Molecular recognition of a DUF2750 protein by a helical minibinder

The binder covered a surface built from strands, loops and a helical edge, where aromatic and aliphatic side chains lay among acidic ones. This surface belonged to a DUF2750 domain-containing protein from a Parachlamydiaceae bacterium, and the sequence used may represent a single domain.

Target: MIIKCIENRRSSLAIQDQDGVPETDYIRIGKEYVVYGLCQFDDQIDFCVDEEGISSFPIWCLSPFFEIINPLASRYWLCAIKNNDNGQKGLAFGFPELINDYCFYNNLIDGEEEEVQIFRYWKALMDMEFPNNAINKKRKLAMRNG

Starting binder, 72 residues: MIPKILLKLYNYIRFGSLESAEREFKKSLKELAPKSIEEAREFYEAFAEIAGYYDEDLKEAAEKAYEEVVSQ

Predicted structure:
Amino acid sequence: MIIKCIENRRSSLAIQDQDGVPETDYIRIGKEYVVYGLCQFDDQIDFCVDEEGISSFPIWCLSPFFEIINPLASRYWLCAIKNNDNGQKGLAFGFPELINDYCFYNNLIDGEEEEVQIFRYWKALMDMEFPNNAINKKRKLAMRNG
Amino acid sequence: MIPKILLKLYNYIRFGSLESAEREFKKSLKELAPKSIEEAREFYEAFAEIAGYYDEDLKEAAEKAYEEVVSQ
Repeated sequence: MIIKCIENRRSSLAIQDQDGVPETDYIRIGKEYVVYGLCQFDDQIDFCVDEEGISSFPIWCLSPFFEIINPLASRYWLCAIKNNDNGQKGLAFGFPELINDYCFYNNLIDGEEEEVQIFRYWKALMDMEFPNNAINKKRKLAMRNG
Repeated sequence: MIPKILLKLYNYIRFGSLESAEREFKKSLKELAPKSIEEAREFYEAFAEIAGYYDEDLKEAAEKAYEEVVSQ
């Protein structure tokens, strides 16, 4: 799945979508992102994307910030029904460890080397599902020196 | 322009553990307060707003940590 950022500010969202969101533009308007996970909890849909300039880990971003450019779900996604802390059910999609290991994402944010390497493995596979996307241009332009 | 740390804390709260959010908040607050008490206050207020929307106990923990820092 490829999504494109169309908004990057809390103030550009509908009022009901602004609560509990950081005041920032942490994603870039017009940039396309590969989706590594998708979830729905509490009537909110979030996409897991990798904005390398902001953090060393993939970030969950609210769906109103994006439009879907390519709707194909990754062949590497599993699906799970998950309970949040208040017992509400939600849907989650993503690579195996993201879905099946409840500690994985927290350890990834912590920068644990094992989780970082697991994410890089799945990222490389999911990025290669879009060989002509700008993300994969780096592989085709390996002679570009900076 | 959000501090990278607020984004990290937001992702801990929503998709990680509240314990990790509290730990990282306290660590960042202790690093920031000696450099600028005004920035520490702004950081605390921004975090407390987010935390209070998701978990009241986390907001309370943040308030206690901030009060300890400003009372030095």

All structures were modelled, and every statement about binding is a prediction from a computed interface, not a measurement. Each mutant was made from, and compared with, the best design so far, called the parent sequence. Mutations always refer to the binder.

Mutant 1. Predicted affinity for the I2V, Y12I, I50Y variant fell sharply. In binder helix 1, Tyr12 had touched target Asn106 and Ile109 and hydrogen-bonded to Asp110; isoleucine kept only Ile109. Neighbouring polar links to Asn106 and Asp110 also disappeared. Binder Val2 made no steady contact and Tyr50 still met target Pro22, but no single mutation could be blamed.

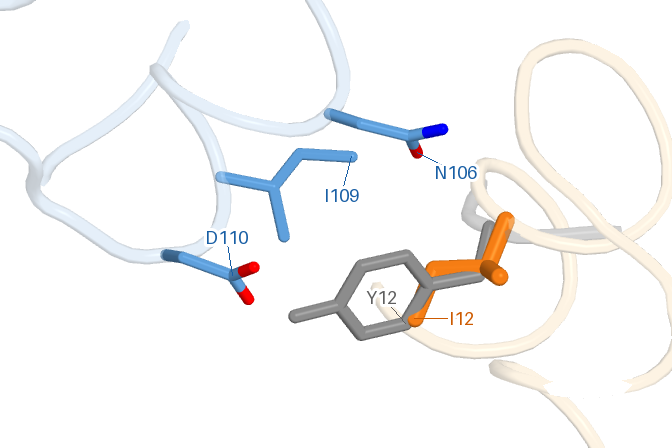
Y12I beside target Asn106, Ile109 and Asp110, with the old side chain gray, the new one orange and target residues blue. Throughout, dashed lines are the polar contacts of just the one model drawn; the text counts only contacts that most of the models share.

Mutant 2. Once K8E, I50V and Y53H were introduced, the modelled interaction weakened greatly and the binder shifted. In helix 1, Glu8 retained lysine's contact with target Phe57 but lost Ile109. In helix 3, Val50 stayed against target Pro22, and His53 hydrogen-bonded to Asp19. An added negative charge may have suited this acidic surface poorly, although its effect was not isolated.

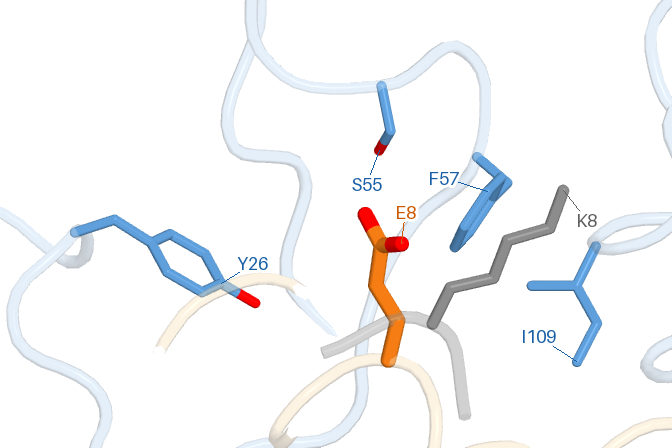
K8E with target Tyr26, Ser55, Phe57 and Ile109.

Mutant 3. The K8L variant was predicted to bind far less strongly. Binder Lys8 had lain against target Phe57 and Ile109, whereas the leucine mutant could not be placed reliably on the target. Hydrophobicity alone was apparently insufficient; lysine's reach or charge may have mattered.

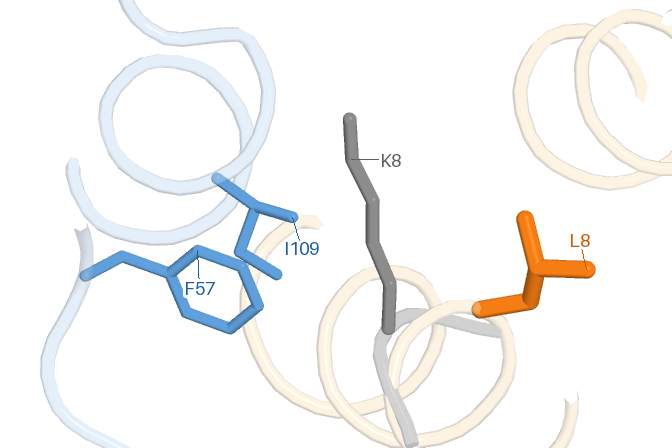
K8L superimposed on the parent's pose, with target Phe57 and Ile109.

Mutant 4. The computed affinity conferred by F15L trailed that of the parent sequence by a wide margin. Phe15, at the end of binder helix 1, had contacted target Cys39, Asp46, Trp60 and Tyr105. Leucine reached only the two aromatic residues. It probably underfilled the site, and new binder contacts with Asp46 and Asp85 elsewhere did not compensate.

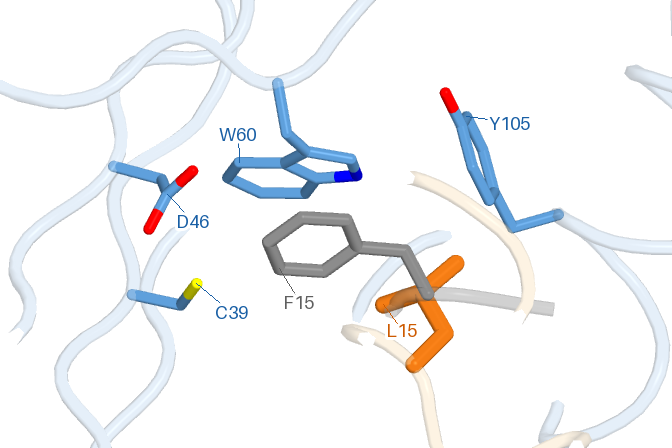
F15L among target Cys39, Asp46, Trp60 and Tyr105.

Mutant 5. Predicted affinity dropped steeply with N11I, Y12T and L18G. Binder Asn11, in helix 1, had hydrogen-bonded to target Tyr105 and the Trp60 backbone; isoleucine offered only nonpolar contact with these and Ile59. Thr12 merely grazed target Ile109, and position 18 lacked steady contact before and after. Lost hydrogen bonds were a plausible cause, though the mutations could not be separated.

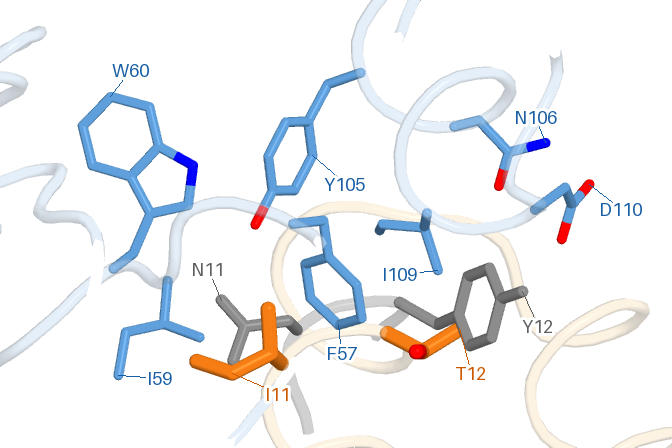
N11I and Y12T near target Ile59, Trp60, Tyr105, Ile109 and Asp110.

Mutant 6. With F15K in place, the modelled interaction persisted essentially unaltered, and the parent sequence was kept. Binder Lys15 lost target Cys39 but lay along Trp60 and Tyr105 and formed a salt bridge with Asp46. Its hydrocarbon stem and charged tip together probably made up for the missing ring.

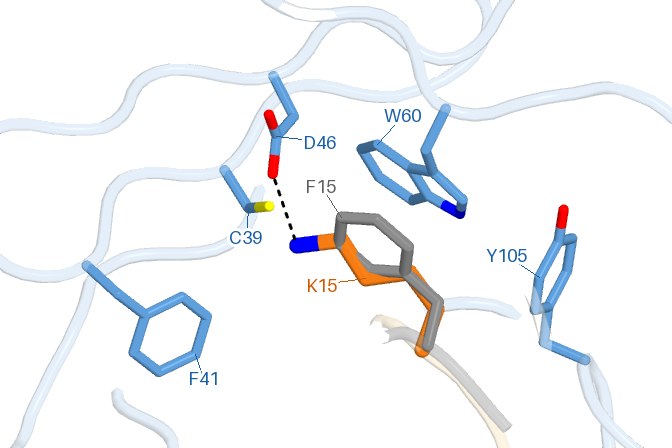
F15K with target Cys39, Phe41, Asp46, Trp60 and Tyr105.

Mutant 7. The I50F variant was expected to bind less strongly. Ile50, in binder helix 3, had rested on Pro22 in a target loop; phenylalanine kept that contact and added Gly20. The contacts did not explain the decline, although a rigid ring may have fitted the loop less comfortably.

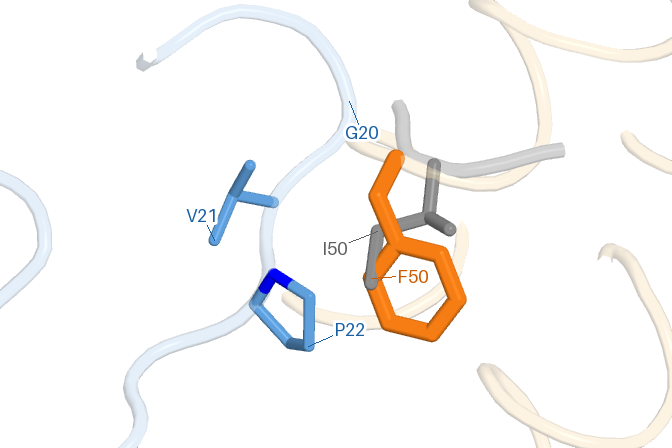
I50F against target Gly20, Val21 and Pro22.

Mutant 8. The predicted affinity conferred by F15Q lay far below that of the parent sequence. Like leucine, binder Gln15 touched only target Trp60 and Tyr105, and contacts with Phe57, Asn106 and Asp110 were rearranged elsewhere. Glutamine supplied neither phenylalanine's broad face nor lysine's charge, which probably explained the loss.

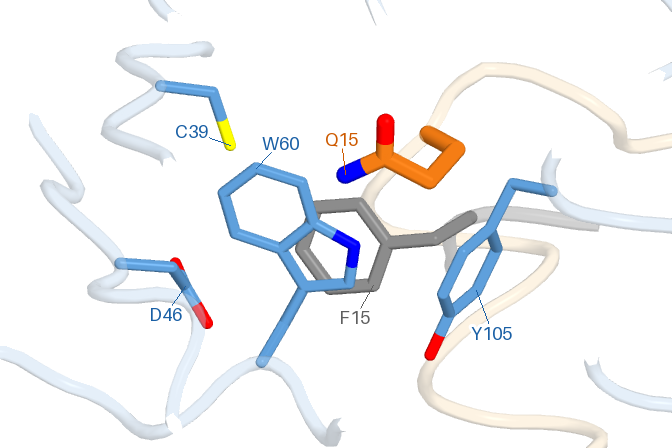
F15Q among target Cys39, Asp46, Trp60 and Tyr105.

Mutant 9. Computed affinity for the M1G, Y12L, F15I variant went down. Binder Gly1 lost a backbone hydrogen bond to target Asp25, Leu12 kept only Ile109, and Ile15 kept only Trp60 and Tyr105. The binder also moved, releasing target Ile54 and Phe57. The result matched the other uncharged replacements of Phe15, without singling out that mutation.

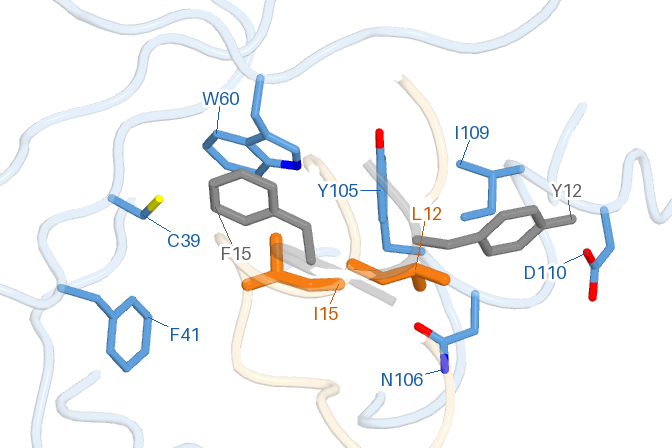
F15I and Y12L near target Cys39, Trp60, Tyr105, Ile109 and Asp110.

Mutant 10. Once R14Q was introduced, the predicted interaction weakened. Arg14, in binder helix 1, had formed a salt bridge with target Asp46 and a hydrogen bond with Gln44; the shorter, neutral glutamine only brushed Gln44. Binder Tyr10 picked up hydrogen bonds to both, but these apparently could not replace the charge pair.

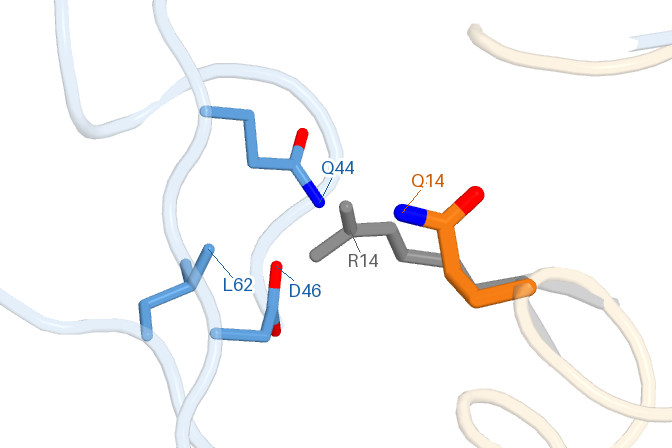
R14Q with target Gln44, Asp46 and Leu62.

Mutant 11. The N11S variant was predicted to bind more strongly and became the parent sequence. Serine gave up the hydrogen bond to target Tyr105, while still touching that ring and bonding to the Trp60 backbone. Binder Pro3 gained contact with target Tyr26, and binder Tyr10 engaged Asp46. The smaller side chain may have let helix 1 settle better while preserving its backbone anchor.

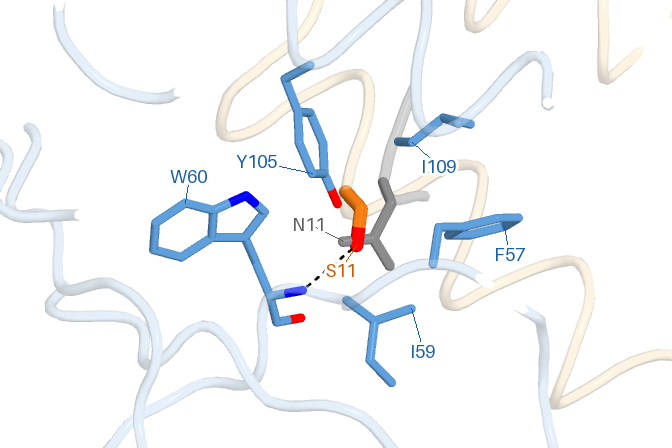
N11S beside target Phe57, Ile59, Trp60, Tyr105 and Ile109.

Mutant 12. The modelled affinity conferred by R14N trailed that of the new parent sequence. Arginine had engaged target Asp46 and the Gln44 backbone, whereas asparagine made no steady contact. The binder shifted, and its Tyr10 lost target Asp46 and Trp60. As with glutamine, the result suggested a need for length and positive charge.

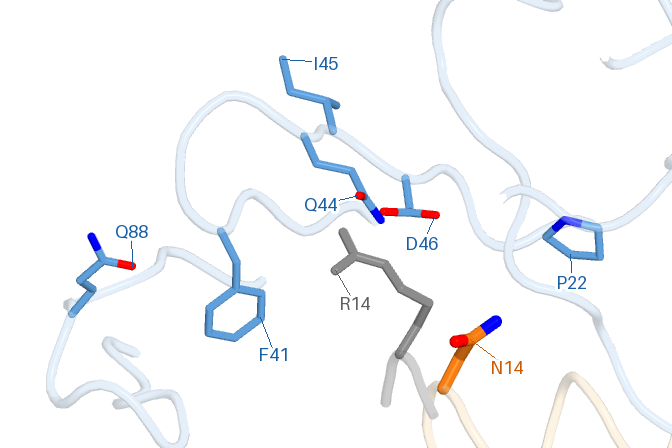
R14N near target Phe41, Gln44, Ile45 and Asp46.

Mutant 13. Predicted affinity fell greatly with Y12W, R14W and Y54Q, and no dependable bound arrangement emerged. In the parent, binder Tyr12 had bonded to target Asp110, Arg14 to Asp46, and Tyr54, in helix 3, to Gln44 and the Gly20 backbone. Losing arginine's charge and accommodating two bulky indoles could each have contributed.

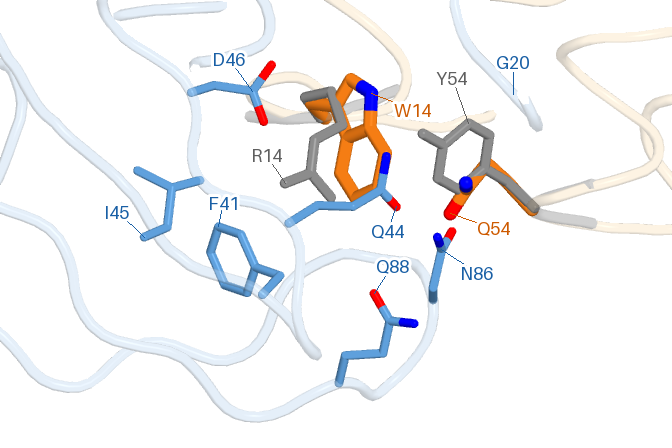
R14W and Y54Q superimposed on the parent's pose, near target Gly20, Phe41, Gln44 and Asp46.

Mutant 14. After Y12Q was introduced, the computed interaction remained about the same, and the parent sequence was retained. Binder Gln12 preserved contact with target Ile109 but not the hydrogen bond to Asp110. With Ser11 present, neither that bond nor the aromatic ring appeared essential.

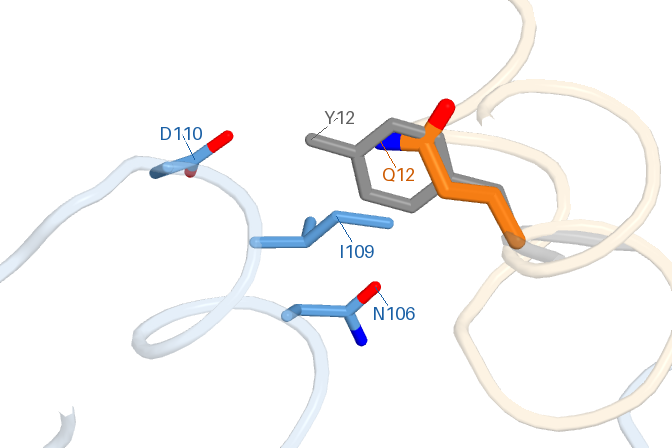
Y12Q beside target Asn106, Ile109 and Asp110.

Mutant 15. The Y53W variant was expected to bind about as strongly as the parent sequence and was not adopted. In binder helix 3, tryptophan covered target Asp19 and Gly20 just as tyrosine had. Either flat ring seemed adequate against this loop, and the larger one found no additional partner.

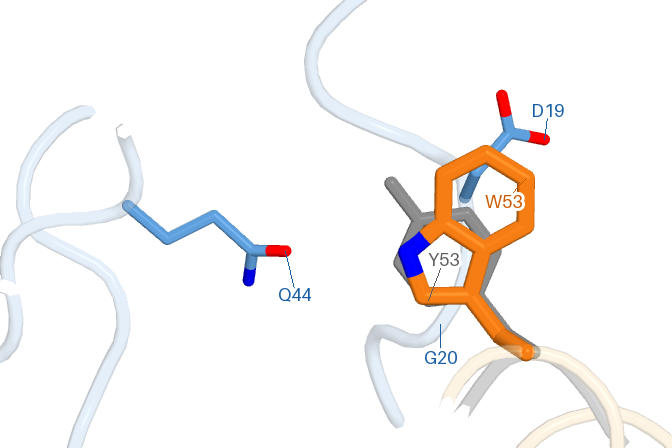
Y53W with target Asp19, Gly20 and Gln44.

Mutant 16. The predicted affinity conferred by F15V, G16M and S20A fell far short of the parent's. Binder Phe15 had by now contacted target Cys39, Trp60, Lys82, Ala92, Leu98 and Tyr105; valine retained only Trp60 and Tyr105. Met16, in the following loop, reached target Phe41 and Asn84, but Ala20 and the Ser17 backbone no longer hydrogen-bonded to Asn106. Both the emptier pocket and the lost bonds may have counted.

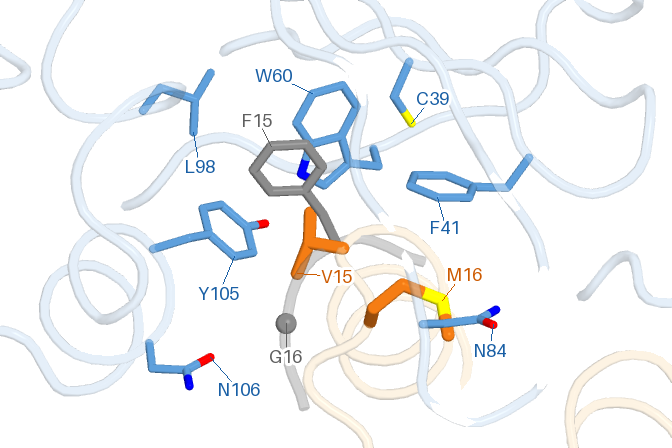
F15V and G16M near target Cys39, Phe41, Trp60, Asn84, Leu98 and Tyr105.

Mutant 17. Predicted affinity for the Y12L, L18Y, F43L variant went up, and it became the parent sequence. In binder helix 2, Tyr18 kept leucine's contacts with target Asp85 and extended to Asn86, adding a hydrogen bond. Leu12 held target Ile109 but lost Asp110, and position 43 still made no steady contact. Binder Arg14 gained a salt bridge with target Asp42 and a bond to the Phe41 backbone. These additions plausibly helped, but no mutation could be credited alone.

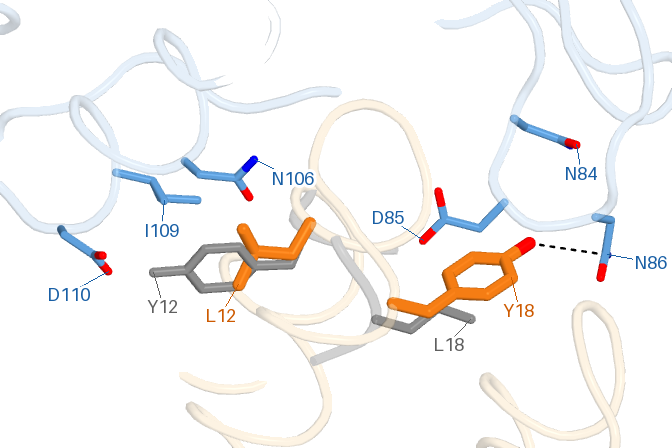
L18Y and Y12L with target Asp85, Asn86, Asn106, Ile109 and Asp110.

The best design overall thus carried N11S, Y12L, L18Y and F43L. Its interface was modelled with confidence, and it was predicted to bind better than the starting binder.

Final binder: MIPKILLKLYSLIRFGSYESAEREFKKSLKELAPKSIEEARELYEAFAEIAGYYDEDLKEAAEKAYEEVVSQ

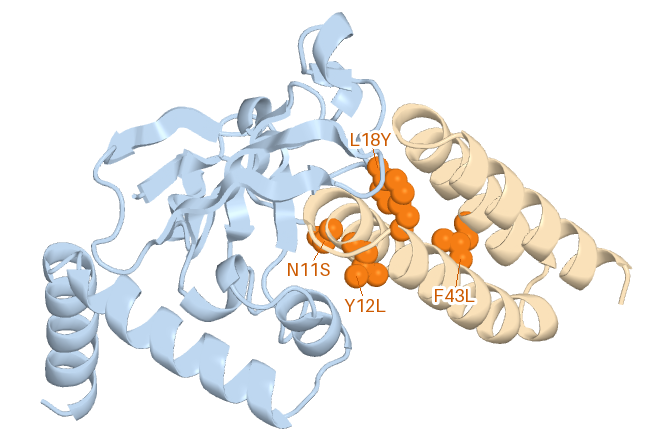
The final complex, with the target pale blue, the binder pale orange and side chains that differ from the start as orange spheres.

The predictions favored an interface carried mainly by binder helix 1. Position 15 suited phenylalanine, filling the pocket around target Cys39, Trp60 and Tyr105, although lysine paired with Asp46 was tolerated. Position 14 called for arginine facing Asp46, position 11 for a small polar residue bonding to the Trp60 backbone, and position 8 for lysine across Phe57 and Ile109. Position 12 was more permissive, accepting glutamine or, alongside other mutations, leucine against Ile109.

Around this core, the favored design placed tyrosine at 18 against target Asp85 and Asn86, serine at 20 against Asn106, and isoleucine at 50 with aromatic rings at 53 and 54 over the loop from Asp19 to Pro22. The predictions argued against smaller uncharged residues at 15, neutral amides at 14, leucine at 8 and phenylalanine at 50.